Scientist: This site on microsomal glutathione S-transferase 2-like, from Pectinidae, is a long, greasy stretch of helices with charged and polar groups toward one end. A binder has to cover the hydrocarbon without leaving those groups buried and unpaired.

The target is: MSTVINLENVALLGVVTLAGGYQLGSFAKRVGKRRYQVKLAYPAVTGNKDFELIYRAQQNCLEFYPVFMSAFWISGLFFHQVPTFLAGVGYLYAREKYFTGYTKSAEERLPGFRWSVRCLMALTAMGMFGLANILLKQYAGIDVCDQYLRQYIKF

The starting minibinder, 92 residues long, is: ILRDIIRFLSGLNPRQRKIVIAVINLLAGFFSNQMLALLSLYAENSDDEEDKEEIEELLELFSSQDGFFAFFGDDPDSEKYQRRFFRLFFRP

Predicted starting complex, target first:
Amino acid sequence: MSTVINLENVALLGVVTLAGGYQLGSFAKRVGKRRYQVKLAYPAVTGNKDFELIYRAQQNCLEFYPVFMSAFWISGLFFHQVPTFLAGVGYLYAREKYFTGYTKSAEERLPGFRWSVRCLMALTAMGMFGLANILLKQYAGIDVCDQYLRQYIKF
Amino acid sequence: ILRDIIRFLSGLNPRQRKIVIAVINLLAGFFSNQMLALLSLYAENSDDEEDKEEIEELLELFSSQDGFFAFFGDDPDSEKYQRRFFRLFFRP
């Protein structure tokens, strides 16, 4: 049975994707504003402690955005868009807390960091499970979920 | 887990076996890359020297070609790696 992707089945993924892009743009704007406020010349990224904190926060968020997006879309397409949406919103919320916390002090980044890791782990697990199940069902005729569960469930 | 996979593979016809092996290899690569990213994020945000040593060991594991299969093996080293992973990611 073929699966047809339509806009209704992926609209929630689109919302998170747009919000994530906007969030990164917002971080870039805040970094640029701080550079102006502390009068730090390009291309310097050191020499002002307040700027170094916000710069590190942006760099971390930018570095892990592709990791998030890959896990997010695989989970949304091959597992389920609703729990993927929730974990994605959680991730974006956690990164906002990470960014704003990090700009205050290094210790205030930790709640956002911990939550973002948990969201990434959830997305990765859902994505791997959904993708494996679909590939094995579609191309090998194997229901891994049924065969694996039978091993752990008494009959 | 690895023993269960081998037993599962032995019950398949040749075409099914090729497909399962290809899927396993695809997922192993994806898992290793995701673990490298998560461990790097944790290392950047950890202040605990003991945690940093554990994280570096896991980074070395998942950087190797056989890291996925070493992580999910049945030997005592695999169980050690799995306990360290859960301790790092599920503590408050």

Colleague: Every structure we discuss, and every gain, loss or tie, is computed rather than measured. Each mutant is built on the best design so far, the current lead, and compared with it. Replacements are always in the binder, and the residues they touch are the target's.

Scientist: Take isoleucine 19 to proline, in the binder's second helix. The isoleucine rests against the target's Tyr139 and Ala140. What do you predict for target engagement?

Colleague: Probably weaker engagement, so the starting design stays. No reliable bound arrangement emerges. Proline lacks the backbone NH that a helix uses for hydrogen bonding, so it may distort this one.

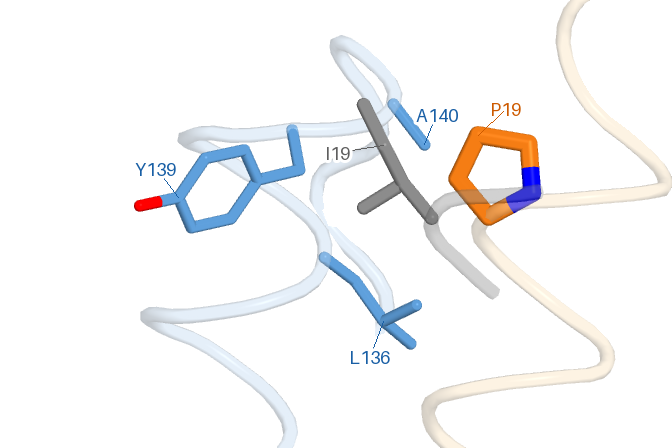
Isoleucine 19 to proline, with the old side chain gray, the new one orange, and target residues Leu136, Tyr139 and Ala140 blue. Each close-up shows one of several predicted models, with close polar atoms joined by dashes; the text follows the consensus of the predictions, so the two can differ.

Scientist: Suppose we combine glutamine 34 to asparagine, tyrosine 42 to leucine and asparagine 45 to glutamate. Gln34 hydrogen-bonds to Thr124, Tyr42 touches Phe113, and Asn45 hydrogen-bonds to Tyr98 and Arg109. What would you anticipate for binding?

Colleague: A predicted decline, and none is kept. The binder's placement becomes uncertain. Disturbed hydrogen bonds are a plausible cause, but no single replacement can be blamed.

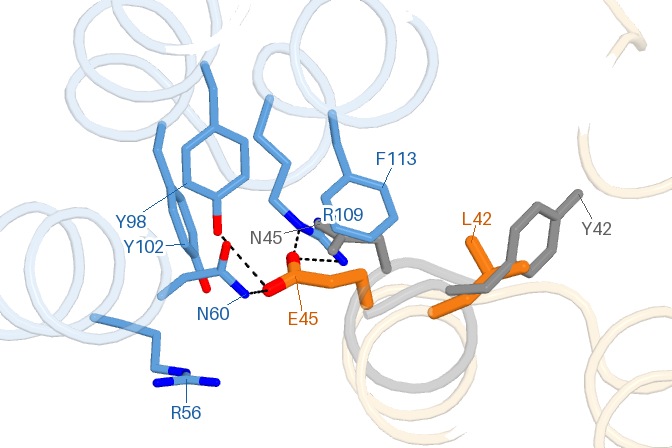
Asparagine 45 to glutamate and tyrosine 42 to leucine, near target Tyr98, Arg109 and Phe113.

Scientist: Where does alanine 37 to threonine with asparagine 45 to glutamine land relative to the current lead? Ala37 touches Phe64 and Val67, and Asn45 has those bonds to Tyr98 and Arg109.

Colleague: On par in the predictions, so the lead is unchanged. Gln45 preserves the hydrogen bonds, probably because it is still an amide, while Thr37 only grazes Val67.

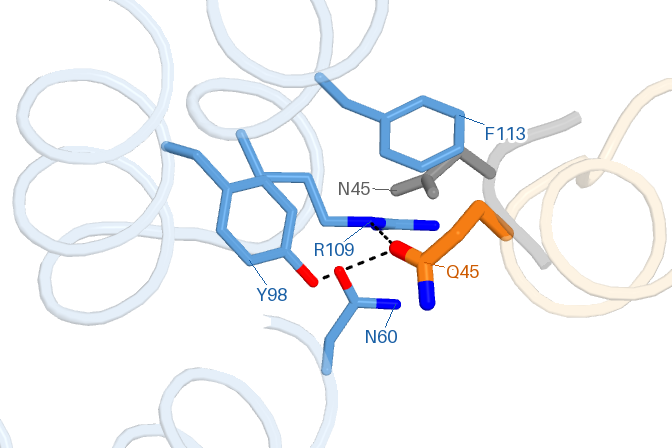
Asparagine 45 to glutamine, near target Tyr98, Arg109 and Phe113.

Scientist: Leu41 lies against Phe64, Phe113 and Val117, and Ser46, in a loop, brushes Arg109. Predict the consequence of leucine 41 to serine with serine 46 to threonine.

Colleague: Probably stronger engagement, and this becomes the current lead. Ser41 still touches both rings and adds a hydrogen bond to Asn60, while Thr46 just reaches Leu110. The binder's Leu38 now meets Phe64 and Val117, so a smaller residue at 41 may let the helix settle differently, though the threonine could also contribute.

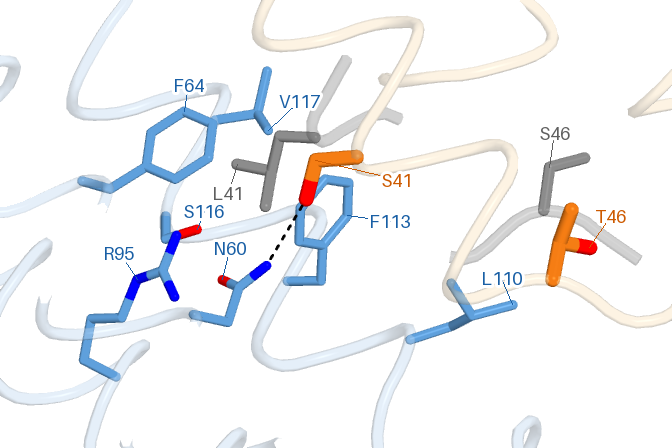
Leucine 41 to serine and serine 46 to threonine, near target Asn60, Phe64, Leu110 and Phe113.

Scientist: What would you expect from leucine 27 to phenylalanine with asparagine 45 to glutamine? In this lead, Leu27 touches Met128, and Asn45 bonds to Tyr98 and Arg109.

Colleague: A predicted improvement, and both carry forward. Phe27 spreads across Met128, Leu131 and Ala132. Gln45 keeps the Tyr98 bond and a backbone bond to Arg109, and touches Phe113. Since that glutamine was part of a tie earlier, the ring's wider hydrophobic coverage is the likelier cause, though it is not isolated.

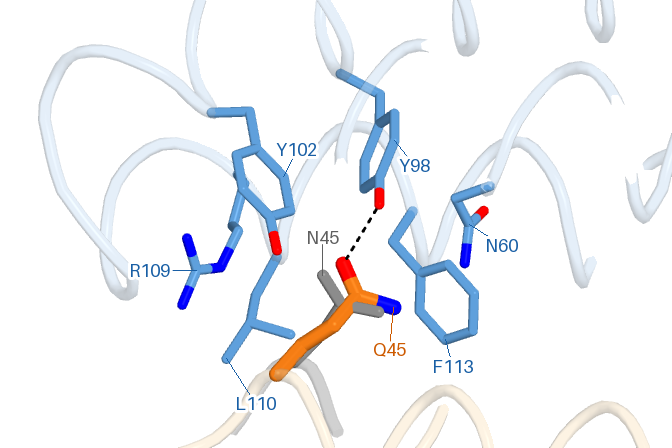
Asparagine 45 to glutamine, near target Tyr98, Arg109, Leu110 and Phe113.

Scientist: Glu44 forms a salt bridge with Arg56. Phe89, in the fifth helix, touches Val117 and bonds through its backbone to Arg118. Where does glutamate 44 to alanine with phenylalanine 89 to aspartate land?

Colleague: Far below the current lead in the predictions, so both are dropped. The complex has no dependable geometry. Alanine cannot make the salt bridge, and aspartate brings charge to a greasy contact; either could be costly.

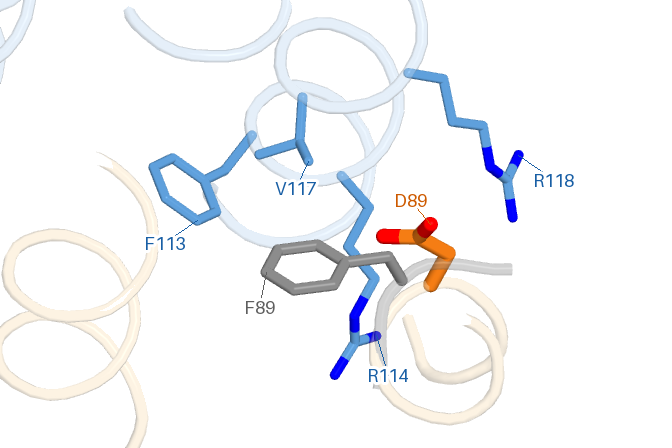
Phenylalanine 89 to aspartate, near target Arg114, Val117 and Arg118.

Scientist: What happens to engagement with phenylalanine 27 to tryptophan and phenylalanine 89 to leucine? The first ring covers Met128, Leu131 and Ala132, the second Val117.

Colleague: It probably weakens, and the phenylalanines stay. Trp27 loses Ala132, while Leu89 touches Val117 and Arg118. Tryptophan may be too bulky for its patch, or leucine a poor substitute for a flat ring.

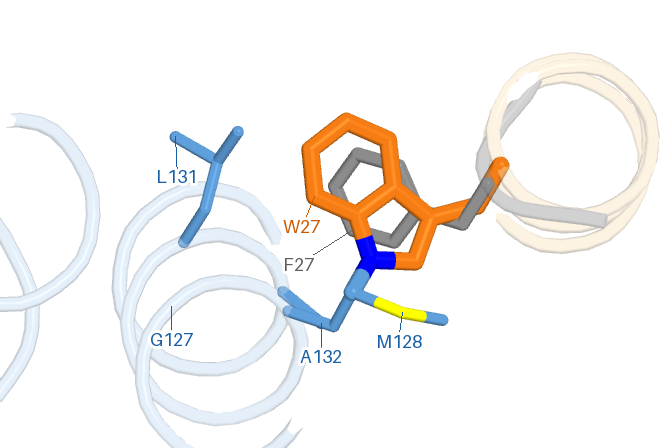
Phenylalanine 27 to tryptophan, near target Met128, Leu131 and Ala132.

Scientist: And if you tried phenylalanine 30 to tyrosine with alanine 37 to phenylalanine? Phe30 currently meets Thr124, and Ala37 only Phe64.

Colleague: I would anticipate an improvement, making this the current lead. Phe37 spans Glu63, Phe64 and Val67, whereas Tyr30 only skims Thr124 and Met128. Covering surface that alanine could not reach seems the likelier explanation, although the replacements come together.

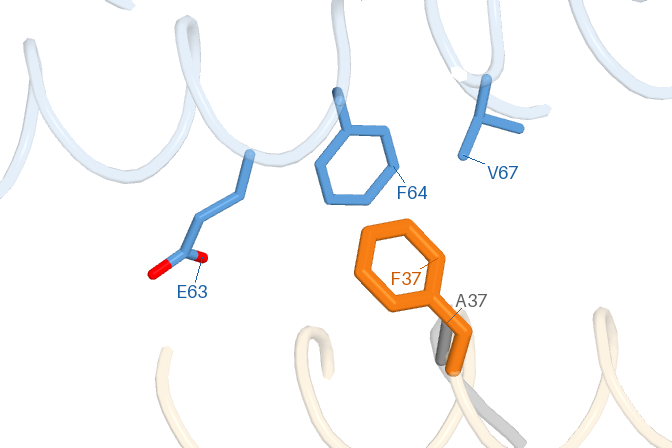
Alanine 37 to phenylalanine, near target Glu63, Phe64 and Val67.

Scientist: How does a mutant with phenylalanine 27 to tryptophan, glutamate 44 to arginine and phenylalanine 89 to aspartate compare? Phe27 holds its patch around Leu131, Glu44 pairs with Arg56, and Phe89 touches Val117 and Met121.

Colleague: It is predicted to fall far below the lead and is discarded. With no trustworthy placement, I can only infer that Arg44 repels the target's Arg56 and that Asp89 sacrifices hydrophobic contact. The tryptophan may add to the cost.

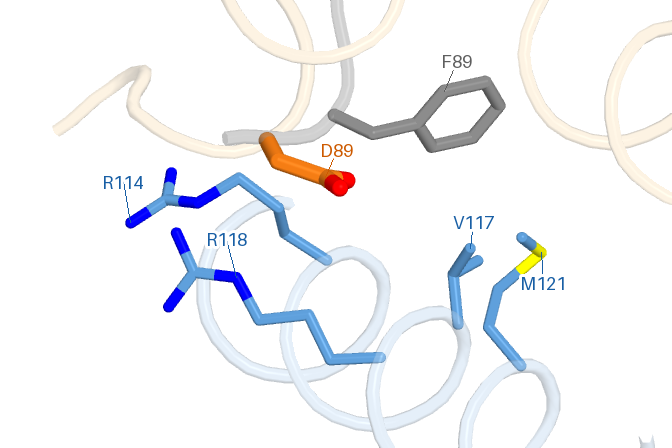
Phenylalanine 89 to aspartate, near target Val117, Arg118 and Met121.

Scientist: Predict the effect of tyrosine 30 to glutamine with phenylalanine 89 to glutamate. Tyr30 lightly contacts Thr124 and Met128, and Phe89 covers Val117 and Met121.

Colleague: Probably weaker engagement, so the lead holds. Gln30 rests on Met128, and Glu89 gains a salt bridge with Arg118 but gives up both hydrophobic contacts. An ion pair apparently does not repay that loss, though position 30 may share the blame.

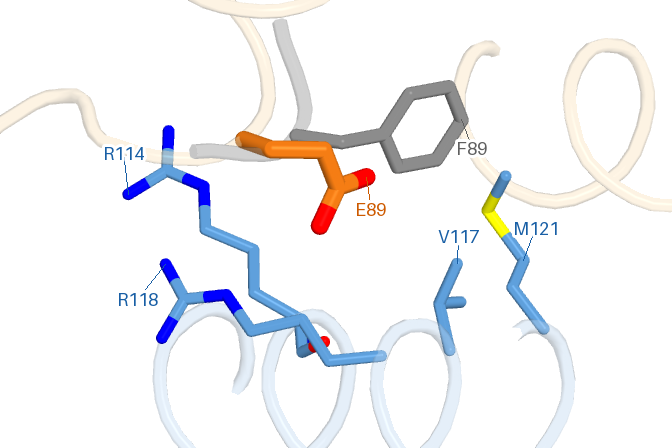
Phenylalanine 89 to glutamate, near target Val117, Arg118 and Met121.

Scientist: Leu38 sits against Phe64, Val117 and Met121. What would you anticipate from leucine 38 to isoleucine alone?

Colleague: An improvement in predicted binding, and it is kept. Ile38 retains Phe64 and Val117, while the binder's Met35 takes over Met121 and its Gln34 hydrogen-bonds to Thr124. Here the credit belongs to one replacement. Moving the branch nearer the backbone may help its neighbours fit.

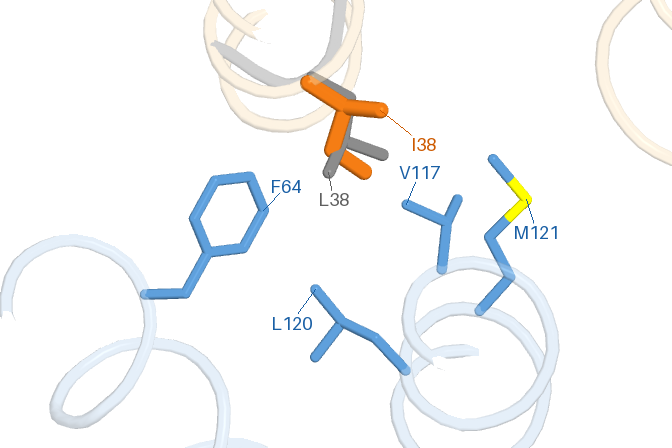
Leucine 38 to isoleucine, near target Phe64, Val117, Leu120 and Met121.

Scientist: Where do isoleucine 1 to methionine, valine 23 to isoleucine and phenylalanine 37 to methionine land together? Ile1 has no lasting contact, Val23 touches Ala132 and Leu136, and Phe37 covers Glu63, Phe64 and Val67.

Colleague: Above the current lead, as modelled, so all three carry forward. Met1 still has no steady partner, Ile23 meets Leu135 and Leu136, and Met37 covers the same residues as the ring. A longer reach at 23 or flexibility at 37 might improve the fit.

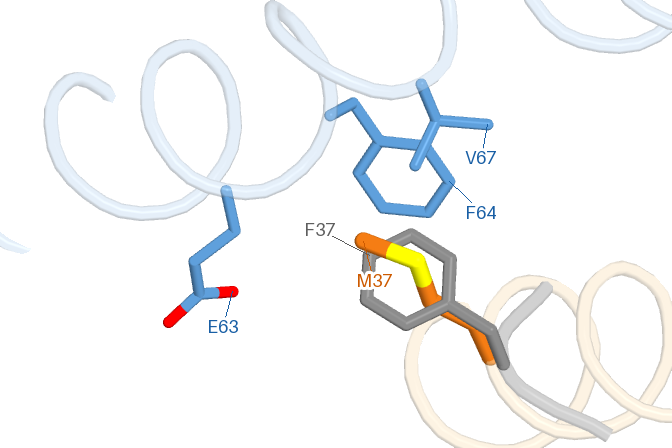
Phenylalanine 37 to methionine, near target Glu63, Phe64 and Val67.

Scientist: Ser41 hydrogen-bonds to Asn60 and touches Phe64 and Phe113. What does serine 41 to alanine do to engagement?

Colleague: Probably nothing appreciable, and serine stays. Ala41 loses the hydrogen bond but keeps both aromatic contacts. That suggests small size matters more here than the hydroxyl.

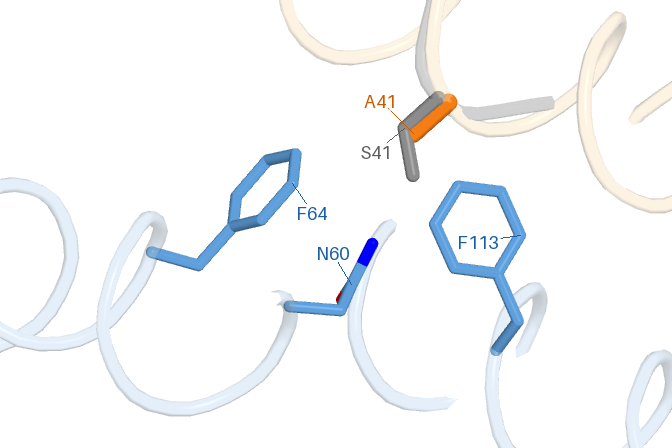
Serine 41 to alanine, near target Asn60, Phe64 and Phe113.

Scientist: What would you expect from valine 20 to phenylalanine, methionine 37 to isoleucine and isoleucine 38 to methionine? Val20 grazes Leu136 and Ile142, Met37 spans Glu63, Phe64 and Val67, and Ile38 meets Phe64 and Val117.

Colleague: A predicted decline, so none is adopted. Phe20 rests on Leu136, but Ile37 keeps only Phe64, and Met38 trades Phe64 for Leu120 and Met121. Like threonine earlier, isoleucine branches near the backbone and covers little at 37, which may be part of the cause.

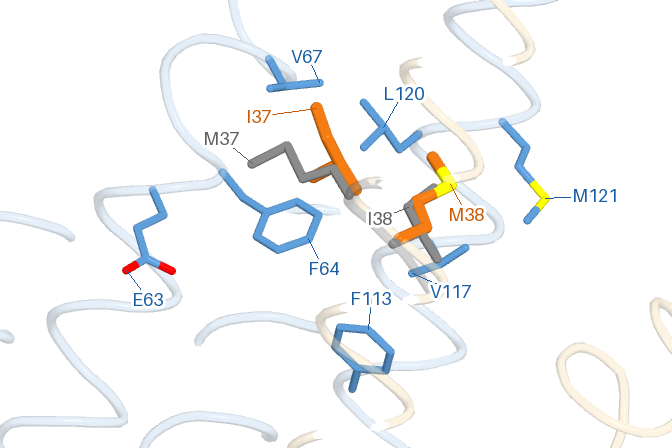
Isoleucine 38 to methionine and methionine 37 to isoleucine, near target Phe64, Val67, Val117 and Met121.

Scientist: Lys80, in the fifth helix, makes no persistent target contact. Where does lysine 80 to arginine fall?

Colleague: Level with the current lead in the predictions, so lysine remains. Arginine finds no stable partner either, and conserving a charge outside the interface would be expected to matter little.

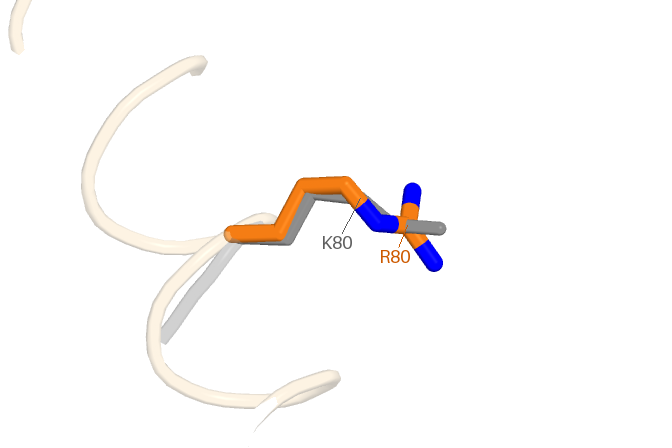
Lysine 80 to arginine, with no target residue close enough to draw.

Scientist: Predict the consequence of phenylalanine 31 to methionine, aspartate 47 to glutamine and phenylalanine 85 to arginine. Phe31 touches Met121, Asp47 brushes Ala106 from a loop, and Phe85 now has no steady target contact.

Colleague: Probably much weaker engagement, and the lead stands. Met31 shifts to Met128, Gln47 rests on Ala106, and Arg85 gains no partner. Those contacts do not explain so large a drop. Perhaps the phenylalanines support the binder's own fold.

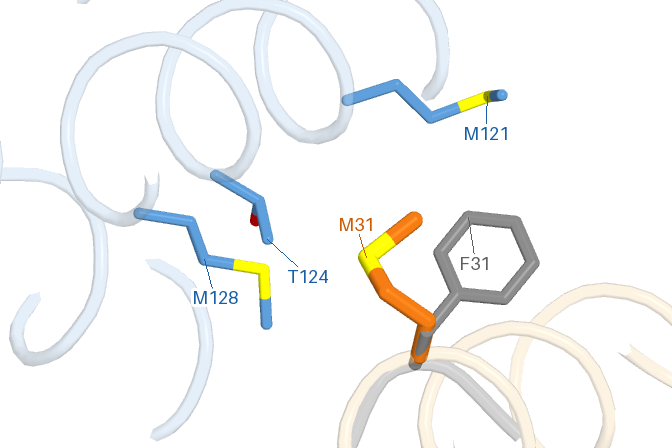
Phenylalanine 31 to methionine, near target Met121, Thr124 and Met128.

Scientist: If you tried isoleucine 19 to phenylalanine with methionine 37 to tyrosine, what would you anticipate? Ile19 touches Tyr139 and Ala140, and Met37 covers Glu63, Phe64 and Val67.

Colleague: Essentially no change in predicted binding, so neither is kept. Phe19 adds Leu135 and Leu136, and Tyr37 covers the same patch while hydrogen-bonding to the backbone of Glu63. The binder's Gln16 and Tyr30 lose some packing, which may offset those gains.

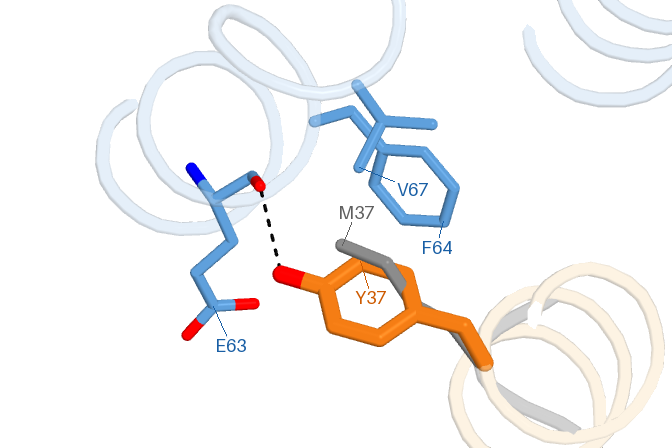
Methionine 37 to tyrosine, near target Glu63, Phe64 and Val67.

Scientist: Which design comes out best overall?

Colleague: The current lead, which differs from the start by Met1, Ile23, Phe27, Tyr30, Met37, Ile38, Ser41, Gln45 and Thr46. It is predicted to be far better than the starting design, with a confidently modelled interface.

Its sequence is: MLRDIIRFLSGLNPRQRKIVIAIINLFAGYFSNQMLMILSSYAEQTDDEEDKEEIEELLELFSSQDGFFAFFGDDPDSEKYQRRFFRLFFRP

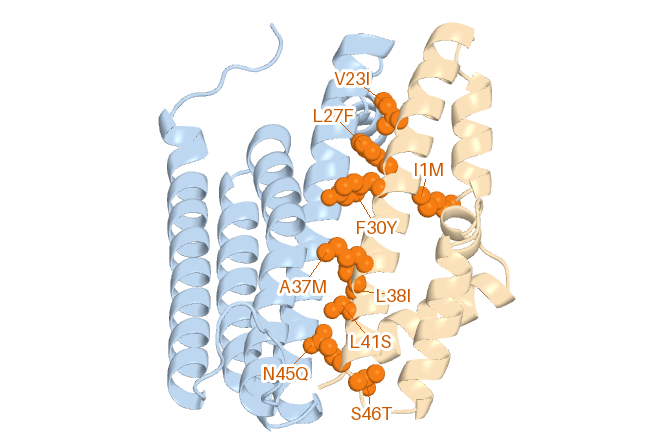
The whole final complex, with the target pale blue, the binder pale orange, and side chains that differ from the start as orange spheres.

Scientist: So what does this target want from a binder?

Colleague: The predictions favor a long helix with a closely fitted hydrophobic face. The binder's Ile19, Ile23 and Phe27 cover the target from Met128 to Ala140. Around the target's Phe64, they favor methionine or an aromatic ring at 37, isoleucine at 38, and a small residue, serine or alanine, at 41. The evidence is cleanest at 38 and 41, where single replacements separate the effects.

Polar groups in the best design have matching partners: the binder's Gln34 with Thr124, Glu44 with Arg56, and an amide at 45 with Tyr98. From the fifth helix, Phe89 adds a ring against the target's Val117.

The predictions argue against proline in the contact helix. More tentatively, since these come in combinations, they disfavor tryptophan at 27, isoleucine at 37, losing the acid at 44, putting an acid at 89, and replacing the phenylalanines at 31 and 85. Extra bulk or an extra polar bond is not enough in itself; the favored side chains fit their patch while letting their neighbours fit too.